Design review of a minibinder against a Marinicauda truncated hemoglobin

A single tyrosine stands out in this mostly helical site on the group 1 truncated hemoglobin from Marinicauda, in the company of other hydrophobic side chains and several charged ones.

The target sequence is: MTTIYDRYGGFAKLRKVISDFYERVLDDQRLSPFFEHIEMARLIDHQTKFIASITGGPASFTNSQLQRAHARLGITSGDFRAVVQLLEETFEDHGFESADIAQVMREVRQREGYIVSADVKSDA

The starting binder, 88 residues long, is: SEELRRLIHAAEIFRWKVENRMKNNDPPSKIPPKSLQGFREHPSIIAEIRRILEEGARAGKSVQEIGEEALRLLDRVLEEARERLRRQ

Backbone model:
């Protein structure tokens, strides 16, 4: 049985997906200001390693590293939902099957607390 | 001015997208047109970007050659915008 990581082309494919995802995030006028001072290449590398780790790849990535990478962005729970929708659409556009996408998105949603800042309220 | 800050931000984003495509050996001409929305207040810049990307693709230029031409344009835009902002 092969992993999602292996079935879709490993790290190189995931990096392409994550890069495309952040291209979409940066085009969103509501979301892009959160990333003005972020070194995008470093963020993308860390997020690709995270996705690789939850898709059965050889990467290891701690939840503390995930939290530290996002702590200063000020992402709210409402913003997180919009981001999750963009990520899901990006996987769809890259040809991932629905069941595999659902598995990845479940893993991402379970880690919301490490991505949304504890100091930021949902303002909606 | 706020317009210059928005232009700088848009140019920095698009510059990163071009570099990212070059790193992935992916044509910059496939960057979606909506990625130019940050340049809405600067239609001449949009036209220049589209010419470089579309003419380069039609001419069969390499990913690297198209990307380098686009980066040169964006670096000029950034340099000029930052200079104008400094003088205000």
């Amino acid at each position: 049985m092969t992993t999602i990581y292996d079935r879709y082309g490993g790290f190189a494919k995931l990096r392409k997906v994550i890069s495309d995802f952040y291209e979409r995030v940066l085009d969103d006028q509501r979301l892009s200001p959160f990333f003005e001072h972020i070194e995008m290449a470093r963020l993308i590398d860390h997020q690709t390693k995270f996705i690789a780790s939850i898709t059965g790849g050889p990467a290891s990535f701690t939840n503390s590293q995930l939290q530290r990478a996002h702590a200063r962005l000020g992402i709210t729970s409402g913003d997180f939902r919009a981001v999750v929708q963009l990520l899901e659409e990006t996987f769809e556009d890259h040809g991932f099957e629905s069941a595999d996408i659902a598995q990845v998105m479940r893993e991402v949603r379970q880690r919301e607390g490490y991505i949304v800042s504890a100091d930021v309220k949902s303002d909606a | 001015s706020e317009e210059l800050r928005r232009l700088i931000h848009a140019a920095e984003i698009f510059r990163w997208k071009v570099e990212n495509r070059m790193k992935n050996n992916d044509p910059p001409s496939k960057i979606p047109p909506k990625s130019l929305q940050g340049f809405r207040e600067h239609p001449s810049i949009i036209a220049e970007i589209r010419r470089i990307l579309e003419e380069g693709a039609r001419a069969g230029k390499s990913v690297q050659e198209i990307g380098e031409e686009a980066l040169r344009l964006l670096d000029r835009v950034l340099e000029e915008a930052r200079e104008r902002l400094r003088r205000q």

Every complex described here is computed, and every outcome is a judgment of the modelled interface, with nothing measured. Each trial mutates the binder in the template, meaning the best design so far.

Trial 1 makes p.Ser35Gly in the binder's second helix. The starting design has no reliable placement on the target, so the serine has no assignable partner. The variant ranks lower and is set aside. Its placement is also uncertain, so contacts cannot explain the result, although glycine may weaken the helix.

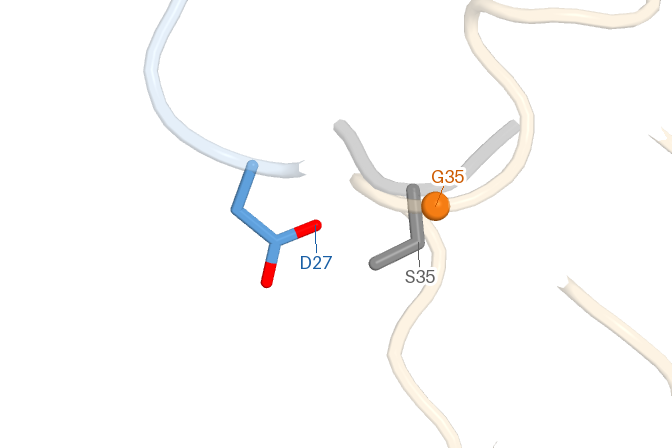
The p.Ser35Gly site near target Asp27, with the old binder laid onto the new pose, the old side chain in gray, the new in orange and target residues in blue. These views use one predicted model apiece and draw its polar contacts as dashes; the text counts only contacts that most of the models share.

Trial 2 combines p.His9Tyr + p.Ile13Arg in the first helix, where neither original residue has dependable contacts. Predicted affinity decreases, and the template stays. The binder still finds no convincing position, and the effects of the two mutations cannot be separated.

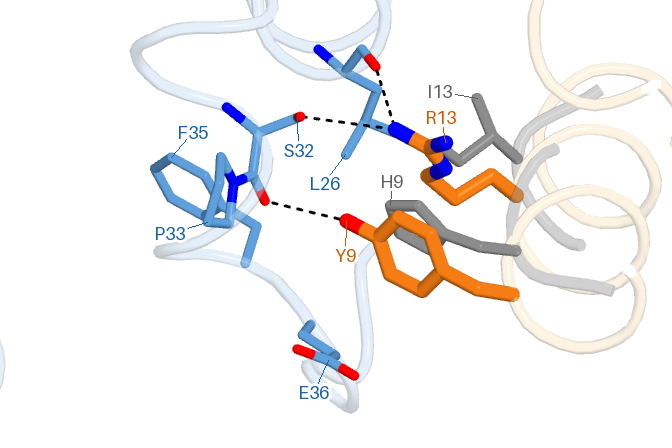
Close-up of p.His9Tyr + p.Ile13Arg with target Leu26, Ser32, Pro33, Phe35 and Glu36.

Trial 3 tests p.Trp16Tyr, replacing a first-helix tryptophan whose partners are likewise undefined. The ranking is about the same, and tryptophan is retained. With neither version docked reliably, the comparison says little about which ring suits the target.

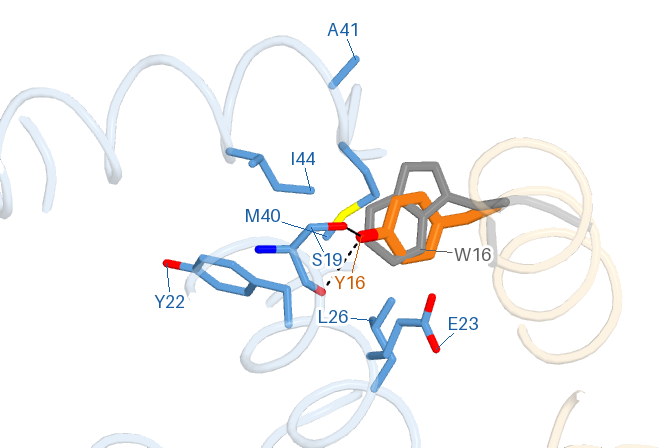
Close-up of p.Trp16Tyr with target Tyr22, Glu23, Leu26, Met40 and Ile44.

Trial 4 makes p.His9Arg, at the histidine that has no established partner. Predicted affinity increases greatly, and the variant becomes the template. The binder now has a defined pose, in which its Arg9 hydrogen bonds to the backbone and side chain of target Ser32 and lies against target Glu36, forming a salt bridge. Arginine's reach and its charged, hydrogen-donating guanidinium group probably anchor this end of the helix.

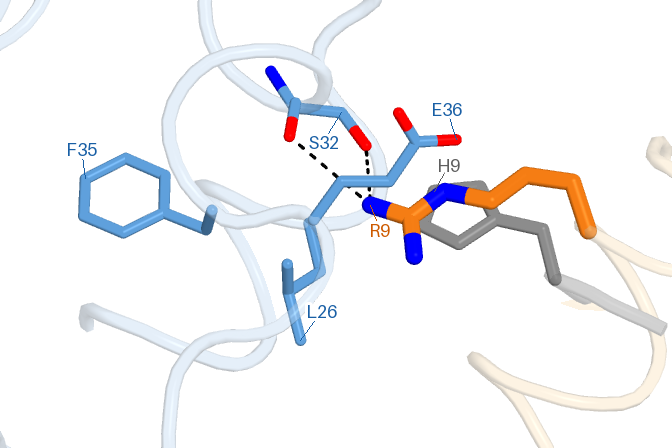
Close-up of p.His9Arg with target Leu26, Ser32, Phe35 and Glu36.

Trial 5 introduces p.Asp26Glu + p.Pro28Leu in the loop after the first helix, where neither residue touches the target consistently. The pair comes out ahead in the prediction and is carried forward. Binder Glu26 forms a salt bridge with target Lys16, binder Leu28 has no lasting contact, and binder Trp16 loses its packing against target Tyr22. The gain could come from the bridge or from a change in the loop's shape without proline.

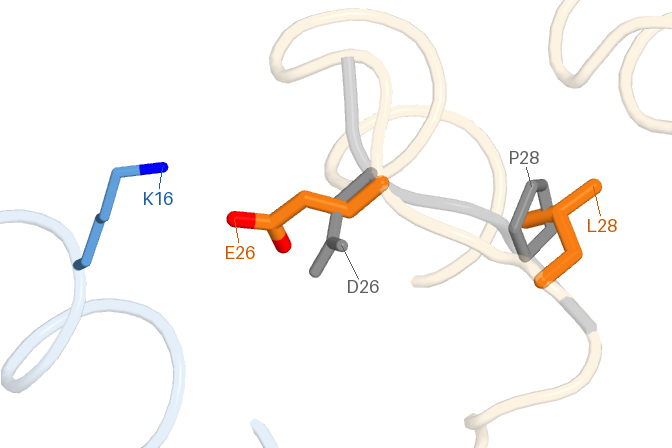
Close-up of p.Asp26Glu + p.Pro28Leu with target Lys16.

Trial 6 makes p.Lys23His + p.Asn24Tyr at the end of the first helix. The lysine holds its positive charge near target Arg15, while the asparagine only grazes target Arg15 and Ser19. The predicted effect is positive, and both mutations join the template. Binder Tyr24 hydrogen bonds to target Arg15 and rests against target Lys16 and Ser19, while binder His23 just brushes that arginine. Binder Trp16 regains target Tyr22, and binder Glu26 comes near the like charge of target Asp20. Added packing and reduced repulsion from the arginine may both contribute.

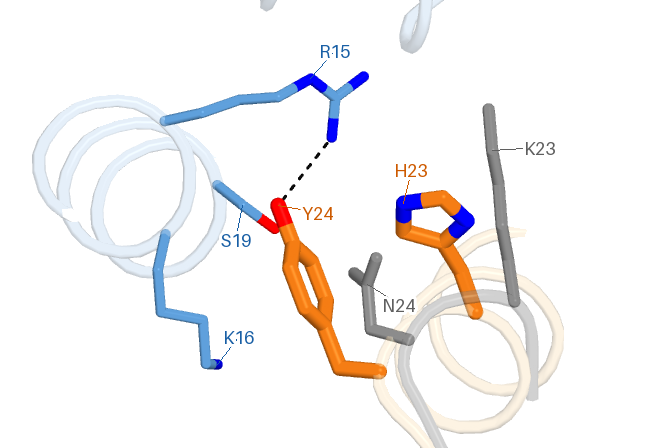
Close-up of p.Lys23His + p.Asn24Tyr with target Arg15, Lys16 and Ser19.

Trial 7 tests p.Asn20Arg at a first-helix asparagine that hydrogen bonds to target Ser19 and Glu23. Predicted affinity is much lower, so asparagine stays. The arginine lies against target Ser19, Asp20 and Glu23 and forms a salt bridge with the last. Binder Lys34 gains contact with target Asp27, but binder Arg9 trades its hydrogen bonds with target Ser32 for the backbone of target Phe35, and binder Trp16 loses target Tyr22. The longer side chain seems to pair its charge at the expense of the fit elsewhere.

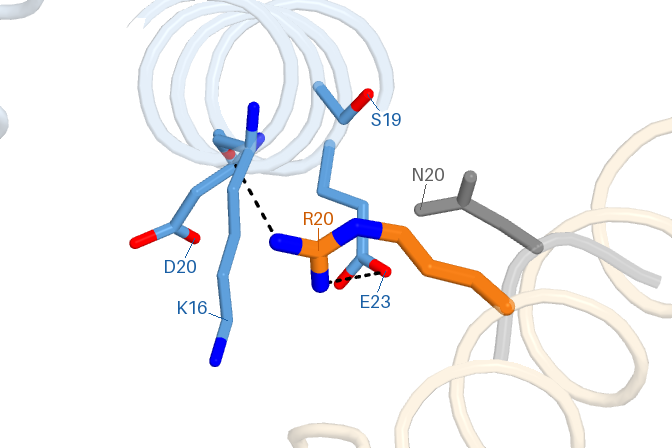
Close-up of p.Asn20Arg with target Lys16, Ser19, Asp20 and Glu23.

Trial 8, p.Tyr24Gly, removes the side chain that meets target Arg15, Lys16 and Ser19. The variant ranks far lower and is dropped. Glycine makes no stable contact, and binder Glu26 loses both its bridge to target Lys16 and its proximity to target Asp20. This suggests that the tyrosine holds this end of the interface together, though glycine's flexibility may add to the cost.

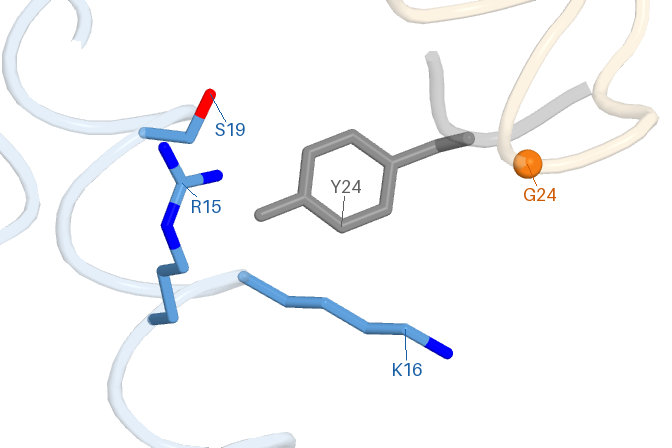
Close-up of p.Tyr24Gly with target Arg15, Lys16 and Ser19.

Trial 9 makes p.Glu26Asp, restoring the starting residue where glutamate pairs with target Lys16 and sits near target Asp20. Predicted affinity is higher, and aspartate enters the template. It keeps both the bridge and the like-charged neighbour, while binder Asn20 loses its hydrogen bond to target Ser19. These contacts do not explain the gain. The result hints that binder Leu28 was the useful part of trial 5, but the background has changed since then.

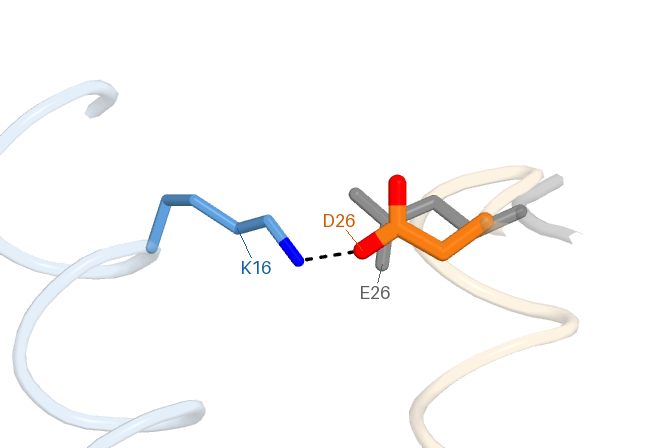
Close-up of p.Glu26Asp with target Lys16.

Trial 10 tests p.Trp16Arg. The tryptophan nestles against target Tyr22, Glu23, Leu26, Met40 and Ile44. The mutation comes out behind in the prediction and is not kept. Arginine still touches target Leu26 and Met40 but hydrogen bonds to the backbone of target Phe35, Glu36 and Ile38, and the binder shifts. Binder Lys17, His23 and Tyr24 gain packing, while binder Arg9 loses some of its contacts and binder Asn20 loses its bond to target Glu23. A broad ring probably covers this largely hydrophobic patch better than a flexible, charged chain.

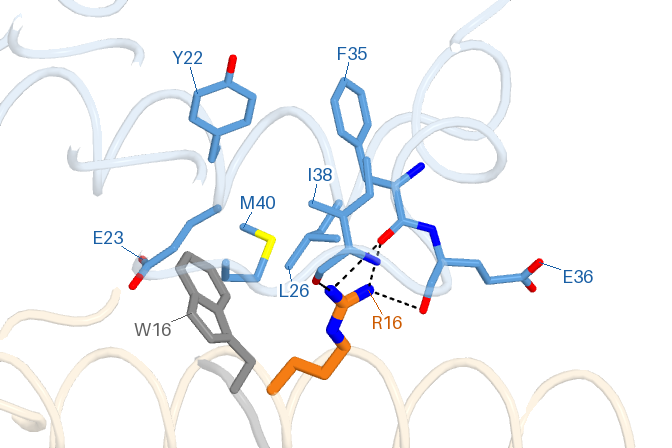
Close-up of p.Trp16Arg with target Tyr22, Glu23, Leu26, Phe35, Glu36, Ile38 and Met40.

Trial 11 combines p.Arg21Asn + p.Lys34Phe. The first-helix arginine forms a salt bridge with target Glu23, and the second-helix lysine lightly contacts target Asp27. Predicted affinity decreases sharply, leaving the template unchanged. The variant can no longer be placed reliably. Loss of the bridge is a plausible cause, but neither mutation is tested alone.

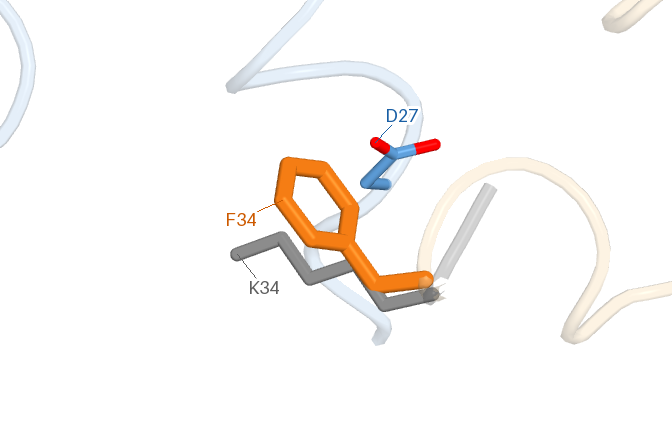
Close-up of p.Lys34Phe with target Asp27, the variant laid onto the earlier design's pose.

Trial 12 makes p.Trp16Thr + p.Tyr24Asp, replacing both the ring on the hydrophobic patch and the ring beside target Arg15, Lys16 and Ser19. The predicted effect is strongly negative, and both rings stay. No dependable binding mode emerges. The small polar replacements probably give up too much packing, even with basic target residues available to the aspartate, though each mutation's share is unknown.

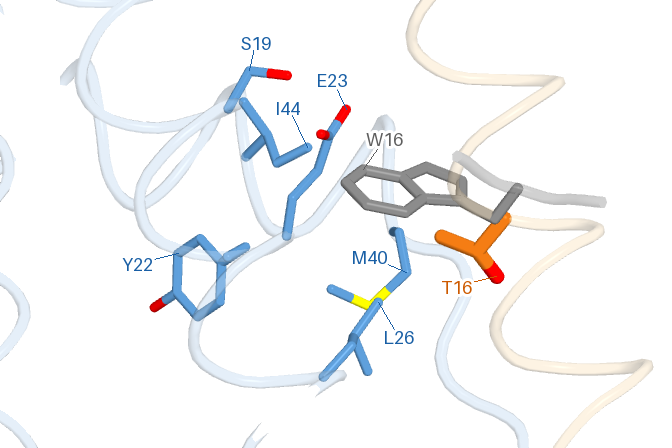
Close-up of p.Trp16Thr with target Ser19, Tyr22, Glu23, Leu26, Met40 and Ile44.

Trial 13 tests p.Ile13Met, where the first-helix isoleucine leans on target Leu26. This variant comes out far behind in the prediction and is discarded. Methionine touches the same leucine, and binder Arg9 even recovers a salt bridge to target Glu36 that the template by now lacks. The contacts offer no explanation, though isoleucine's branched, less flexible shape may fit better.

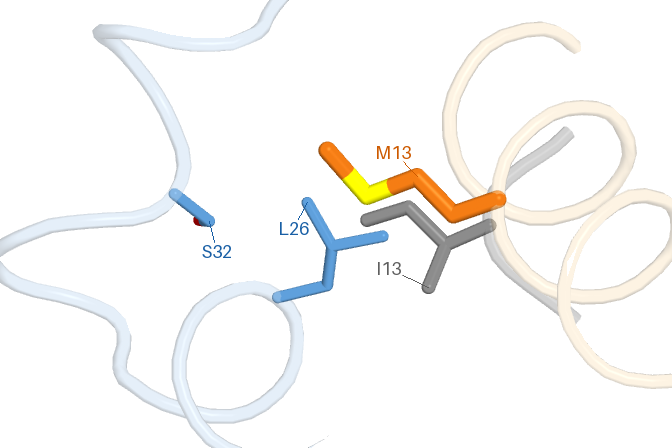
Close-up of p.Ile13Met with target Leu26 and Ser32.

Trial 14 makes p.Ser35Ile at the second-helix serine, which in the current template hydrogen bonds to target Asp27. It ranks much lower, and serine remains. The binder's position becomes uncertain. Isoleucine cannot supply the hydrogen bond and may crowd the carboxylate. Glycine also lacks the hydroxyl and ranks lower in trial 1, although that comparison has no defined interface.

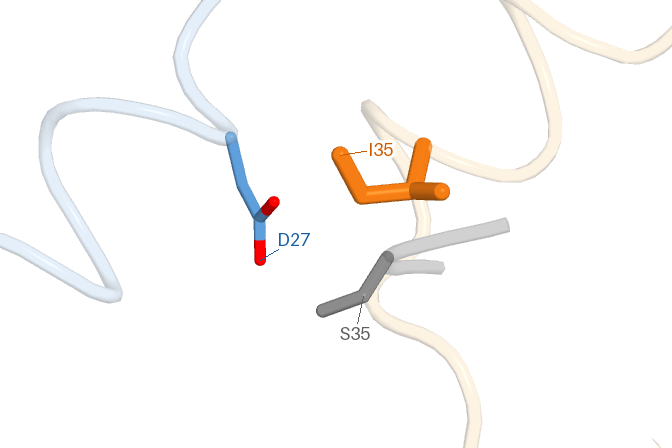
Close-up of p.Ser35Ile with target Asp27, the variant laid onto the earlier design's pose.

Trial 15 introduces p.Lys17Asn + p.Arg21Leu in the first helix. The lysine lies against target Glu23, hydrogen bonds to its backbone and forms a salt bridge with target Asp27, while the arginine pairs with target Glu23. Predicted affinity is far lower, and neither mutation is kept. The model gives no trustworthy pose. As in trial 11, positive charge facing the target's acidic residues is removed, which suggests that this pairing matters without singling out either position.

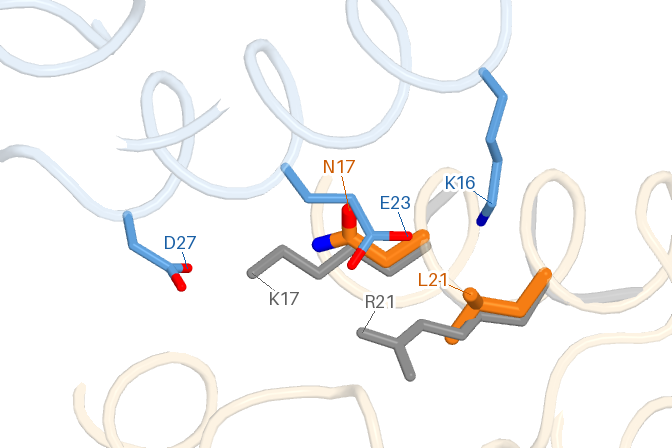
Close-up of p.Lys17Asn + p.Arg21Leu with target Lys16, Glu23 and Asp27, the variant laid onto the earlier design's pose.

Trial 16 tests p.Arg9Lys at the arginine that hydrogen bonds to target Ser32 and rests on target Glu36. Predicted affinity decreases, so arginine is retained. Lysine only skims target Ser32 and Pro33. Since the charge is preserved, arginine's advantage probably lies in its reach and hydrogen-bonding geometry.

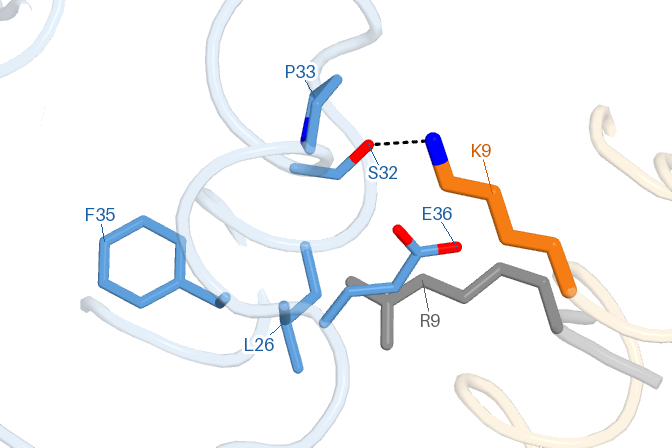
Close-up of p.Arg9Lys with target Leu26, Ser32, Pro33, Phe35 and Glu36.

The best design overall is the template from trial 9, which differs from the start by p.His9Arg + p.Lys23His + p.Asn24Tyr + p.Pro28Leu. It ranks far higher than the starting design, and its interface is predicted with confidence.

Its sequence is: SEELRRLIRAAEIFRWKVENRMHYNDPLSKIPPKSLQGFREHPSIIAEIRRILEEGARAGKSVQEIGEEALRLLDRVLEEARERLRRQ

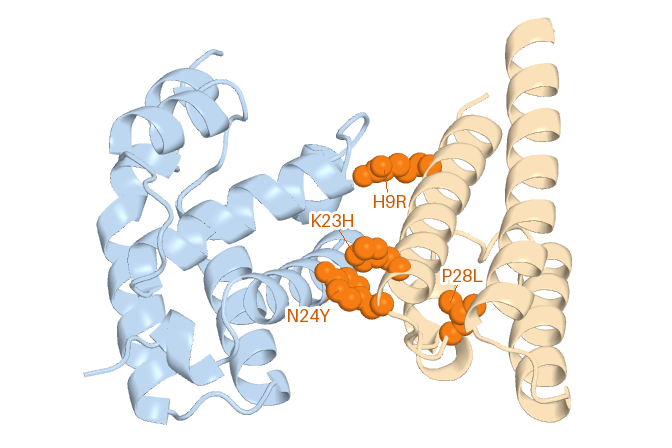
The whole final complex, with the target in pale blue, the binder in pale orange and side chains that differ from the start as orange spheres.

The predictions favor a binder helix with a hydrophobic centre and an anchor at each end. At the centre, they favor a large aromatic, binder Trp16, over target Tyr22, Leu26, Met40 and Ile44, with the branched binder Ile13 against the same leucine. At one end, binder Arg9 supplies hydrogen bonds to target Ser32. At the other, binder Tyr24 offers a ring and a hydroxyl to target Arg15, Lys16 and Ser19, and a short acid, binder Asp26, pairs with that lysine.

Facing target Glu23 and Asp27, the favored arrangement combines positive charges at binder Lys17 and Arg21 with small hydrogen-bonding side chains at binder Asn20 and Ser35. In the binder, the predictions argue against removing those charges or the aromatic rings, putting arginine at position 16 or 20, and giving up the hydroxyl at position 35. They also disfavor two seemingly conservative substitutions, lysine at position 9 and methionine at position 13, where side-chain shape appears to matter beyond charge or hydrophobicity.